# A nanobody against an addiction module antitoxin

Target, addiction module antitoxin: MESMKLLKTLMSIKRLCVKYEIRVLKEYKKNYKKLTLKEKDLVDEIVYRLSNNETLERKYKDHKLKGEFKELRECHVKPDLLLIYQKQDDKLILTCINIGSHSELF

Starting nanobody, numbered sequentially along the chain: QWQLVESGGGLVQAGGSLRLSCTASGFTLDNNNAGWYRQTAGNEREWVAFIIGEELTLYADSVKGRFTISRDNAKNTVYLQMNSLKPEDTAVYYCAASRGFPGPHRHWGQGTPVTVSS

This is the structural model for those sequences.
Amino acid sequence: MESMKLLKTLMSIKRLCVKYEIRVLKEYKKNYKKLTLKEKDLVDEIVYRLSNNETLERKYKDHKLKGEFKELRECHVKPDLLLIYQKQDDKLILTCINIGSHSELF
Amino acid sequence: QWQLVESGGGLVQAGGSLRLSCTASGFTLDNNNAGWYRQTAGNEREWVAFIIGEELTLYADSVKGRFTISRDNAKNTVYLQMNSLKPEDTAVYYCAASRGFPGPHRHWGQGTPVTVSS
Repeated sequence: MESMKLLKTLMSIKRLCVKYEIRVLKEYKKNYKKLTLKEKDLVDEIVYRLSNNETLERKYKDHKLKGEFKELRECHVKPDLLLIYQKQDDKLILTCINIGSHSELF
Repeated sequence: QWQLVESGGGLVQAGGSLRLSCTASGFTLDNNNAGWYRQTAGNEREWVAFIIGEELTLYADSVKGRFTISRDNAKNTVYLQMNSLKPEDTAVYYCAASRGFPGPHRHWGQGTPVTVSS
């Protein structure tokens, strides 16, 4: 039991060793400043987890955008607080493109 | 009131190059996202390239490696450098800008025709 848990932990740590450089665009910075402290904490936790190559739980509705933006992703930090980001696996770069409500972004 | 004006189109031989420009007036491209689209007669507009902020660029597969989108915020202008042109690139090229990302484009230019002869 103990060695099985240790093995699962080591496999999880090995997977989490893949780390993405975080970059942020000017529009993300601008809209981030308007967020509440609680919202900043929530989005920072999500960005940190994504930069460590974690898969988000279903409630965050993390998915690819469509059409010309199919290289980009959206997730719901809150039901109406959306993170628009790009994750470039070949370059290990995570770019925070924009943050805001559906009406602000769409 | 608000305008996007494209320029730089024309006739060019296959293998040649053109640089398209799109200048905004009545609004600032500084925080807007801009893109290029193209259209042939009887077809839907086709996306070509998009620039988000100052440096994030996206390209349609058909133009990757040949076309480069860029911007100059001091001139309120977006560029499309088109190299290694093919007859299939013949179209009217439209500039578009949006207020938010990834929101719908709110501004479109009138288009600049490009003809690539074989």

All structures and binding outcomes here were predicted by computation, and none was measured.

## CDR3 and the neighbouring loops

I52L+G103I was predicted to be detrimental to binding relative to the starting design, which remained the current lead. L52 in CDR2 and I103 in CDR3 both settled against target F69, but the backbone hydrogen bond from G103 to target L105 disappeared. That loss may have outweighed the added packing, though the substitutions were not tested separately.

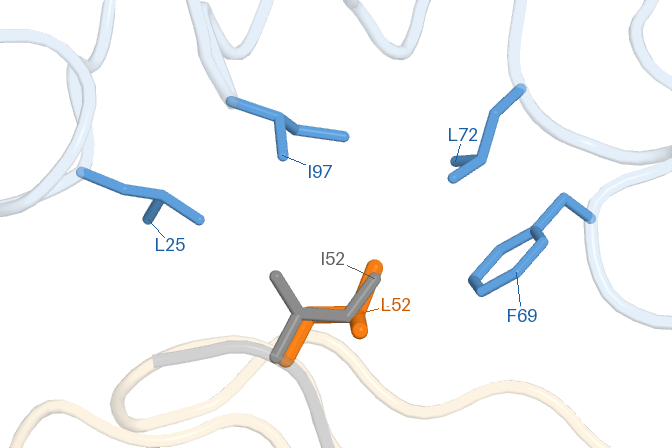
I52L near target L25, F69, L72 and I97, with the old side chain gray, the new one orange and target residues blue. These views use one predicted model apiece and draw its polar contacts as dashes; the text counts only contacts that most of the models share.

With A34M, the nanobody ended up binding better in the prediction, and this variant became the current lead. Neither residue at this CDR1 position made a stable target contact, and binder F101 lost its packing against target I84. The contacts did not explain the gain.

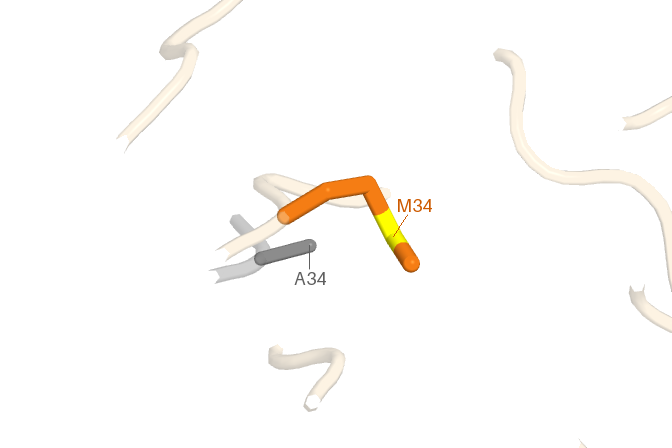
A34M, with no target residue close enough to be drawn.

For N31D+P102D+P104S, computed association was favored over the current lead, and all three were kept. D31 gave up a hydrogen bond to target K26, D102 retained only target F106 from proline's broad hydrophobic footprint, and S104 stayed peripheral. However, binder F101 gained packing against target I84 and F106 and took over from G103 the backbone hydrogen bond to target L105. A better-seated F101 may have repaid the losses.

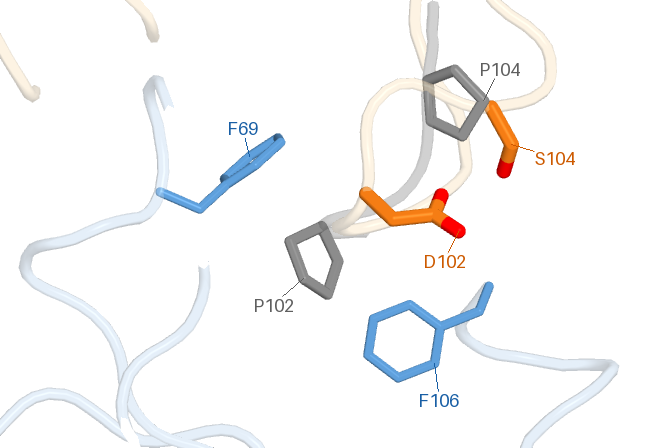
P102D+P104S near target F69 and F106, with the old binder laid onto the new pose.

L58Y yielded a looser predicted binder and was dropped. In CDR2, tyrosine preserved leucine's packing against target E71 and L72 and added a hydrogen bond to the backbone of target E68. The salt bridge from binder K64 to target E71 was lost, possibly a cost of accommodating the larger ring.

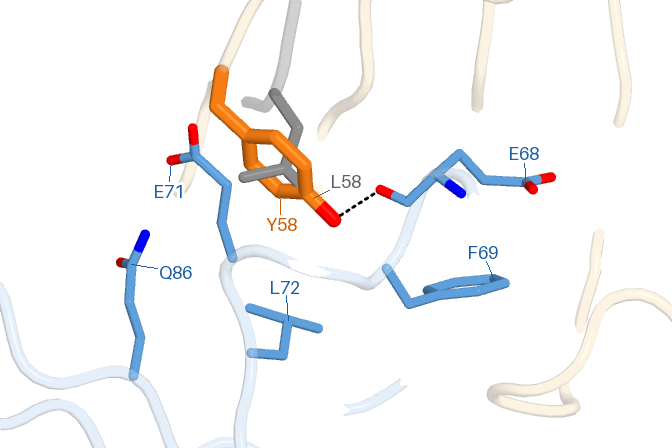
L58Y beside target E68, F69, E71, L72 and Q86.

S98G+R106L was expected to benefit binding and joined the current lead. In CDR3, position 98 had no stable target contact either way, while L106 gave up arginine's salt bridge to target E68. The bridge from binder E54 to target K26 also went. New packing of binder F50, L58 and F101 against target E68, F69 and N98, respectively, suggested that a closer fit mattered more than these charge pairs.

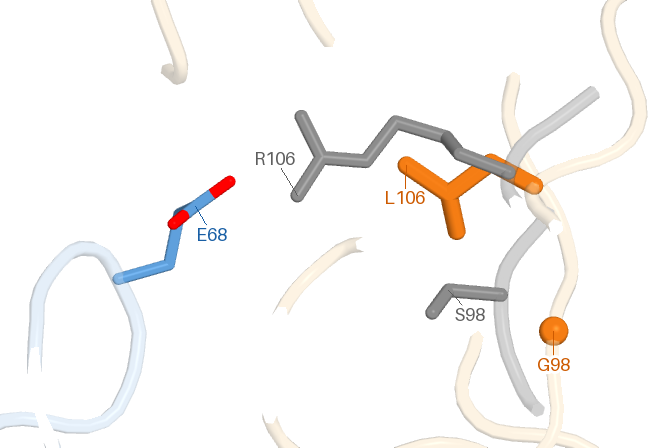
S98G+R106L, shown with target E68.

## The hydrophobic patch around target F69 and I97

As for F101M+D102A, the binder ended up with worse modelled binding, and the current lead stood. F101 had spanned target F69, L72, I84, I97, N98, L105 and F106. Methionine held the backbone hydrogen bond but packed against only F69 and F106, which binder A102 merely grazed. A slender, flexible side chain probably could not cover the patch as the ring had.

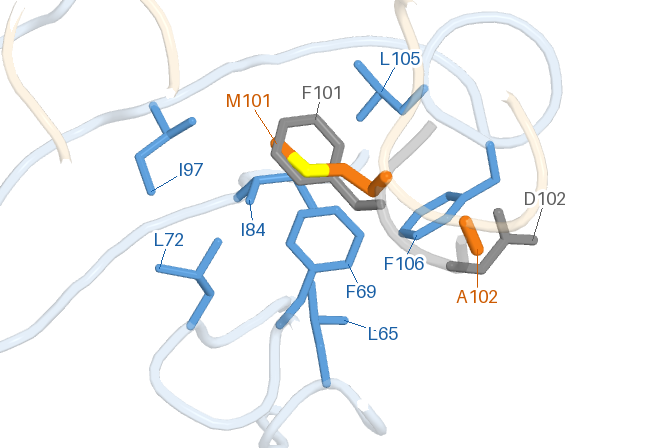
F101M+D102A among target L65, F69, L72, I84, I97, L105 and F106.

For the variant carrying L56D, predicted association was disfavored, so leucine stayed. This CDR2 residue had rested against target strand residues L25, Q86, T95 and I97. With aspartate, the pose shifted, and the residue hydrogen-bonded to the backbone of target K26 and E27, close to E27's negative charge. Lost nonpolar coverage and repulsion plausibly outweighed the new bonds.

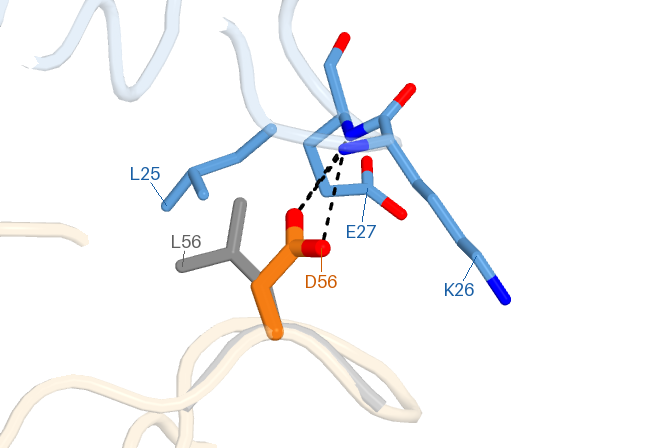
L56D near target L25, K26 and E27, with the old binder laid onto the new pose.

I52V+R99K yielded a binder computed to be about equivalent to the current lead, and was not adopted. The shorter valine only brushed target F69, where isoleucine had packed, and binder L56 lost its contact with target L25. K99, like arginine, scarcely reached target L105. Both positions appeared to tolerate conservative changes.

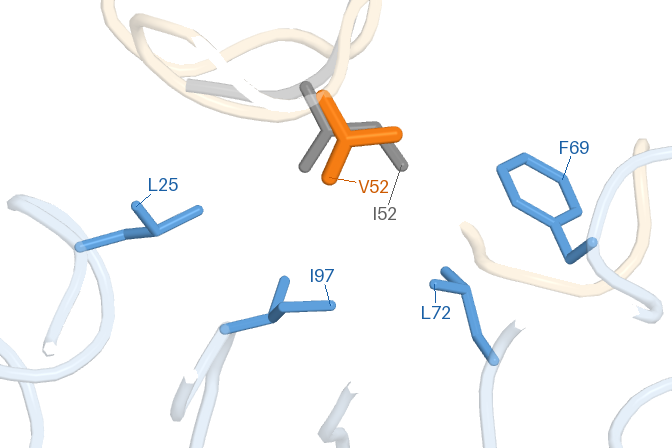
I52V near target L25, F69, L72 and I97.

G100F+F101V was predicted to be strongly detrimental and was discarded. The new ring at binder position 100 lay against target L105 and F106, but V101 kept only target F69 and lost the backbone hydrogen bond to L105. An aromatic residue next door apparently could not replace one reaching across the patch.

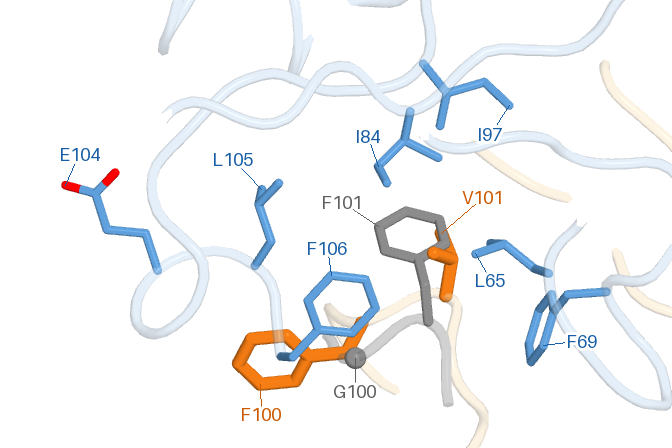
G100F+F101V among target L65, F69, I84, I97, E104, L105 and F106.

With L58Y, now made in the lead carrying S98G+R106L, predicted binding ended up far worse, and leucine was retained. Tyrosine still packed against target E71 and L72 and hydrogen-bonded to target Q86, but lacked leucine's contact with target F69. Binder F50 also came away from target E68. In both backgrounds tyrosine gained a hydrogen bond yet fared worse, suggesting that leucine's shape suited the site better.

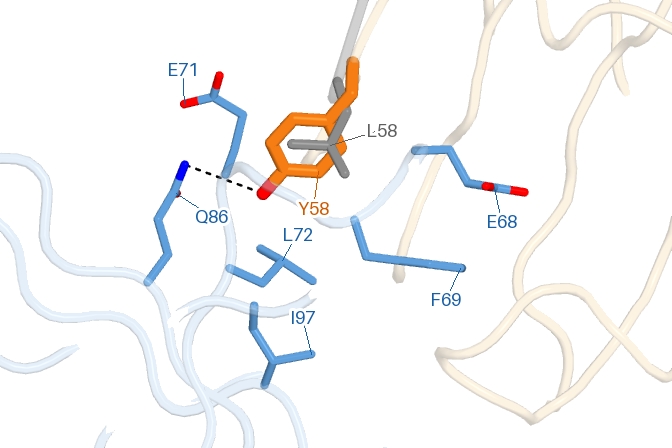
L58Y beside target E68, F69, E71, L72, Q86 and I97.

For F50M+F101L, modelled association was disfavored relative to the current lead, which was unchanged. M50 in CDR2 held target F69 but lost E68. L101 kept the backbone hydrogen bond and met target L65, F69, I84 and F106, yet no longer reached L72 or I97. Removing either aromatic ring could have caused the decline.

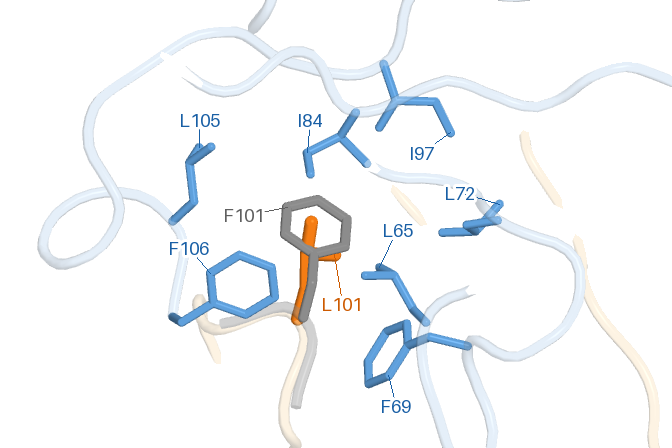
F101L among target L65, F69, L72, I84, I97, L105 and F106.

L58N+D102Y yielded a much looser predicted binder and was set aside. Polar N58 lost leucine's packing against target F69, E71 and L72. Y102 spread over target L65, K66, F69 and F106 and hydrogen-bonded to the K66 backbone, but binder F101 withdrew from target L72, I97 and N98. The new contacts seemed a poor exchange for that central packing.

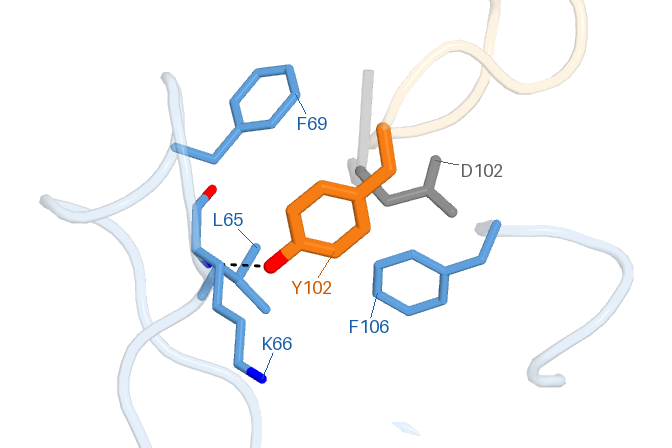
D102Y near target L65, K66, F69 and F106.

## Target E68 and the C-terminus

G103P+H105K was expected to be beneficial and became part of the current lead. Both CDR3 positions had made only glancing contact. Now P103 packed against target E68 and F69, while K105 lay against the target's terminal F106 and hydrogen-bonded to its backbone. Framework Y37 also gained packing against target E68, although binder F101 lost packing against target N98 and L105. Proline may additionally have stiffened the loop, but neither substitution was isolated.

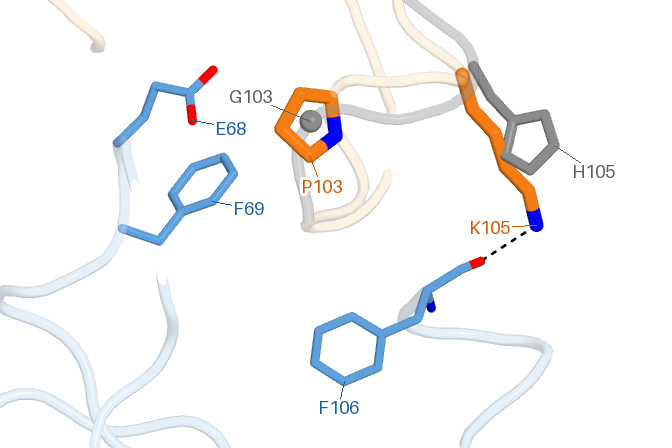
G103P+H105K beside target E68, F69 and F106.

As for G53I+P103E, the nanobody ended up binding far worse in the model, and neither was kept. I53 in CDR2 only skimmed target K26 and E27. E103 lost proline's contact with target F69 and put a negative charge beside target E68, which also lost packing from binder Y37 and F50. Repulsion was a plausible cause, although replacing G53 could also have strained CDR2.

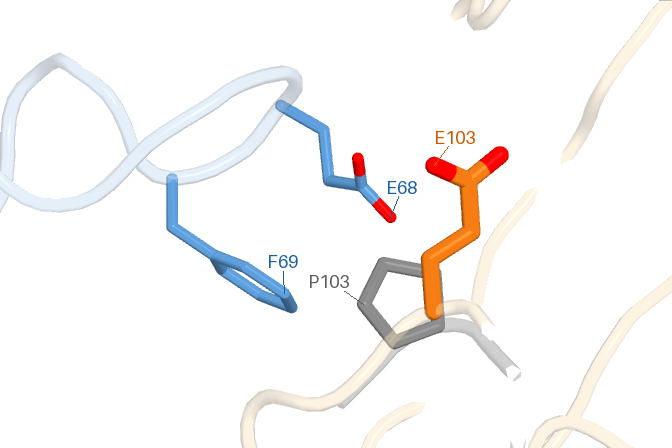
P103E beside target E68 and F69.

## CDR1, CDR2 and the rim near target K26

For N32Y, computed association was on par with the current lead, which stayed in place. Neither side chain at this CDR1 position engaged the target consistently. The salt bridge from binder D31 to target K30 vanished, suggesting that it contributed little.

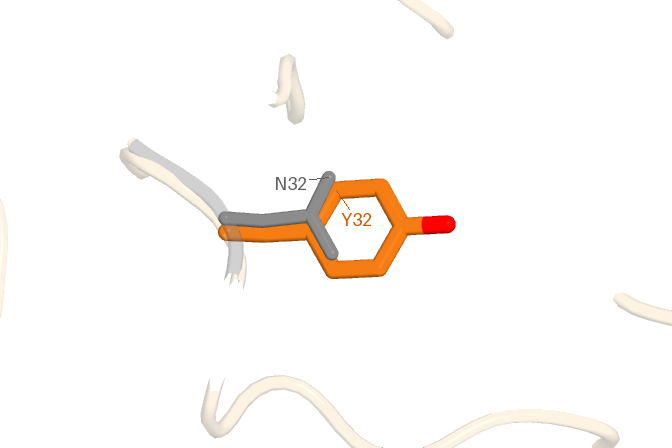
N32Y, with no target residue near enough to be drawn.

D30S+E54G yielded a looser binder in the prediction and was not carried forward. Binder D30 had been marginal, whereas E54 had packed against target L25 and hydrogen-bonded to the backbone of target K26. Neither replacement held a contact. Binder L56 also lost target L25 and T95, and the D31 salt bridge broke, so E54 may have helped seat this edge.

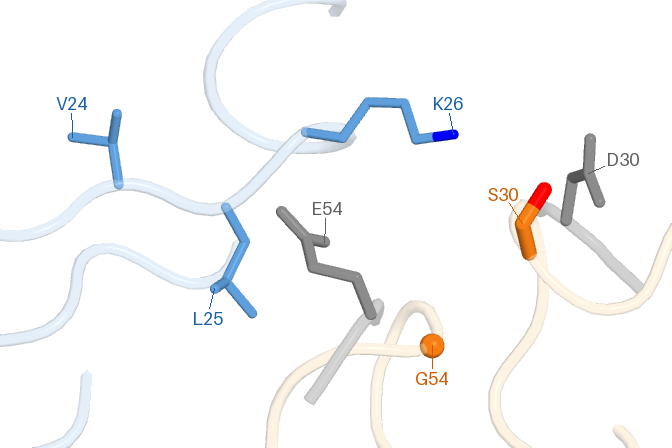
D30S+E54G near target V24, L25 and K26.

D31T+E54W was predicted to be detrimental, leaving the current lead unchanged. T31 lost the salt bridge to target K30, and W54, despite its size, made no lasting contact. Binder L56 again lost target L25 and T95, and binder K105 lost packing against target F106. Similar losses with glycine and tryptophan pointed to a specific role for glutamate, though position 54 was never changed alone.

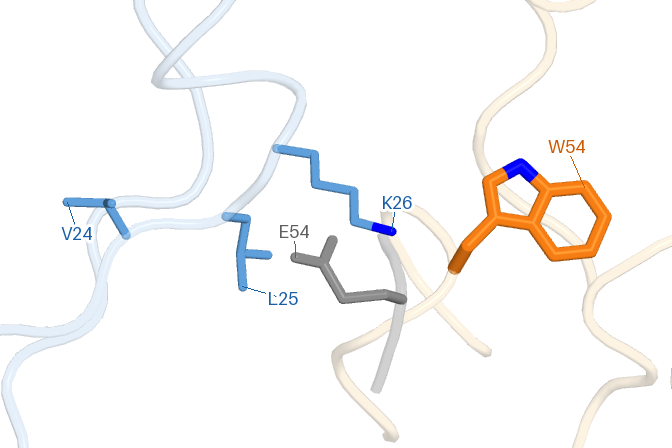
E54W near target V24, L25 and K26.

## The interface as a whole

The best design carried N31D+A34M+S98G+P102D+G103P+P104S+H105K+R106L. It was predicted to bind far better than the starting nanobody, with a confidently modelled interface.

Final sequence: QWQLVESGGGLVQAGGSLRLSCTASGFTLDDNNMGWYRQTAGNEREWVAFIIGEELTLYADSVKGRFTISRDNAKNTVYLQMNSLKPEDTAVYYCAAGRGFDPSKLHWGQGTPVTVSS

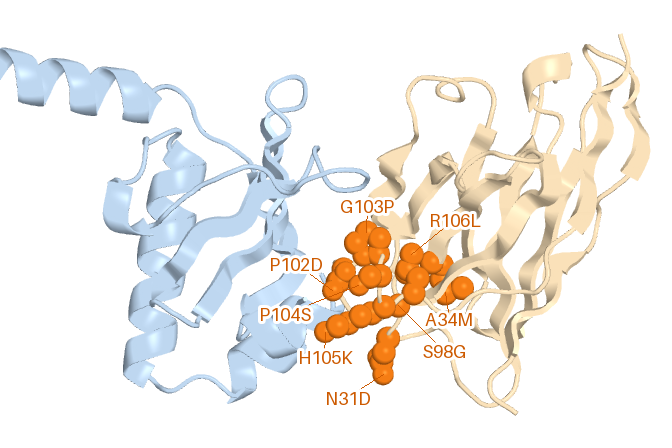
The final complex, with the target pale blue, the binder pale orange and side chains that differ from the start as orange spheres.

The predictions favored a binder that covered the target's hydrophobic patch with phenylalanine at position 101, backed by a backbone hydrogen bond to target L105. In CDR2, they favored leucine at 56 against target L25 and I97, and leucine at 58 against target F69 and L72. Binder Y37, W47 and F50 surrounded target E68, although only F50 was varied.

Evidence at the edges came from combined substitutions. It favored proline at binder position 103 against target E68 and F69, lysine at 105 against the target's C-terminus, and glutamate at 54 reaching the backbone of target K26.

The predictions disfavored variants with non-aromatic residues at 101, small polar residues at 56 or 58, tyrosine at 58, or a negative charge at 103 beside target E68. Overall, they favored preserving the central hydrophobic packing over trading it for extra hydrogen bonds, and several salt bridges appeared expendable.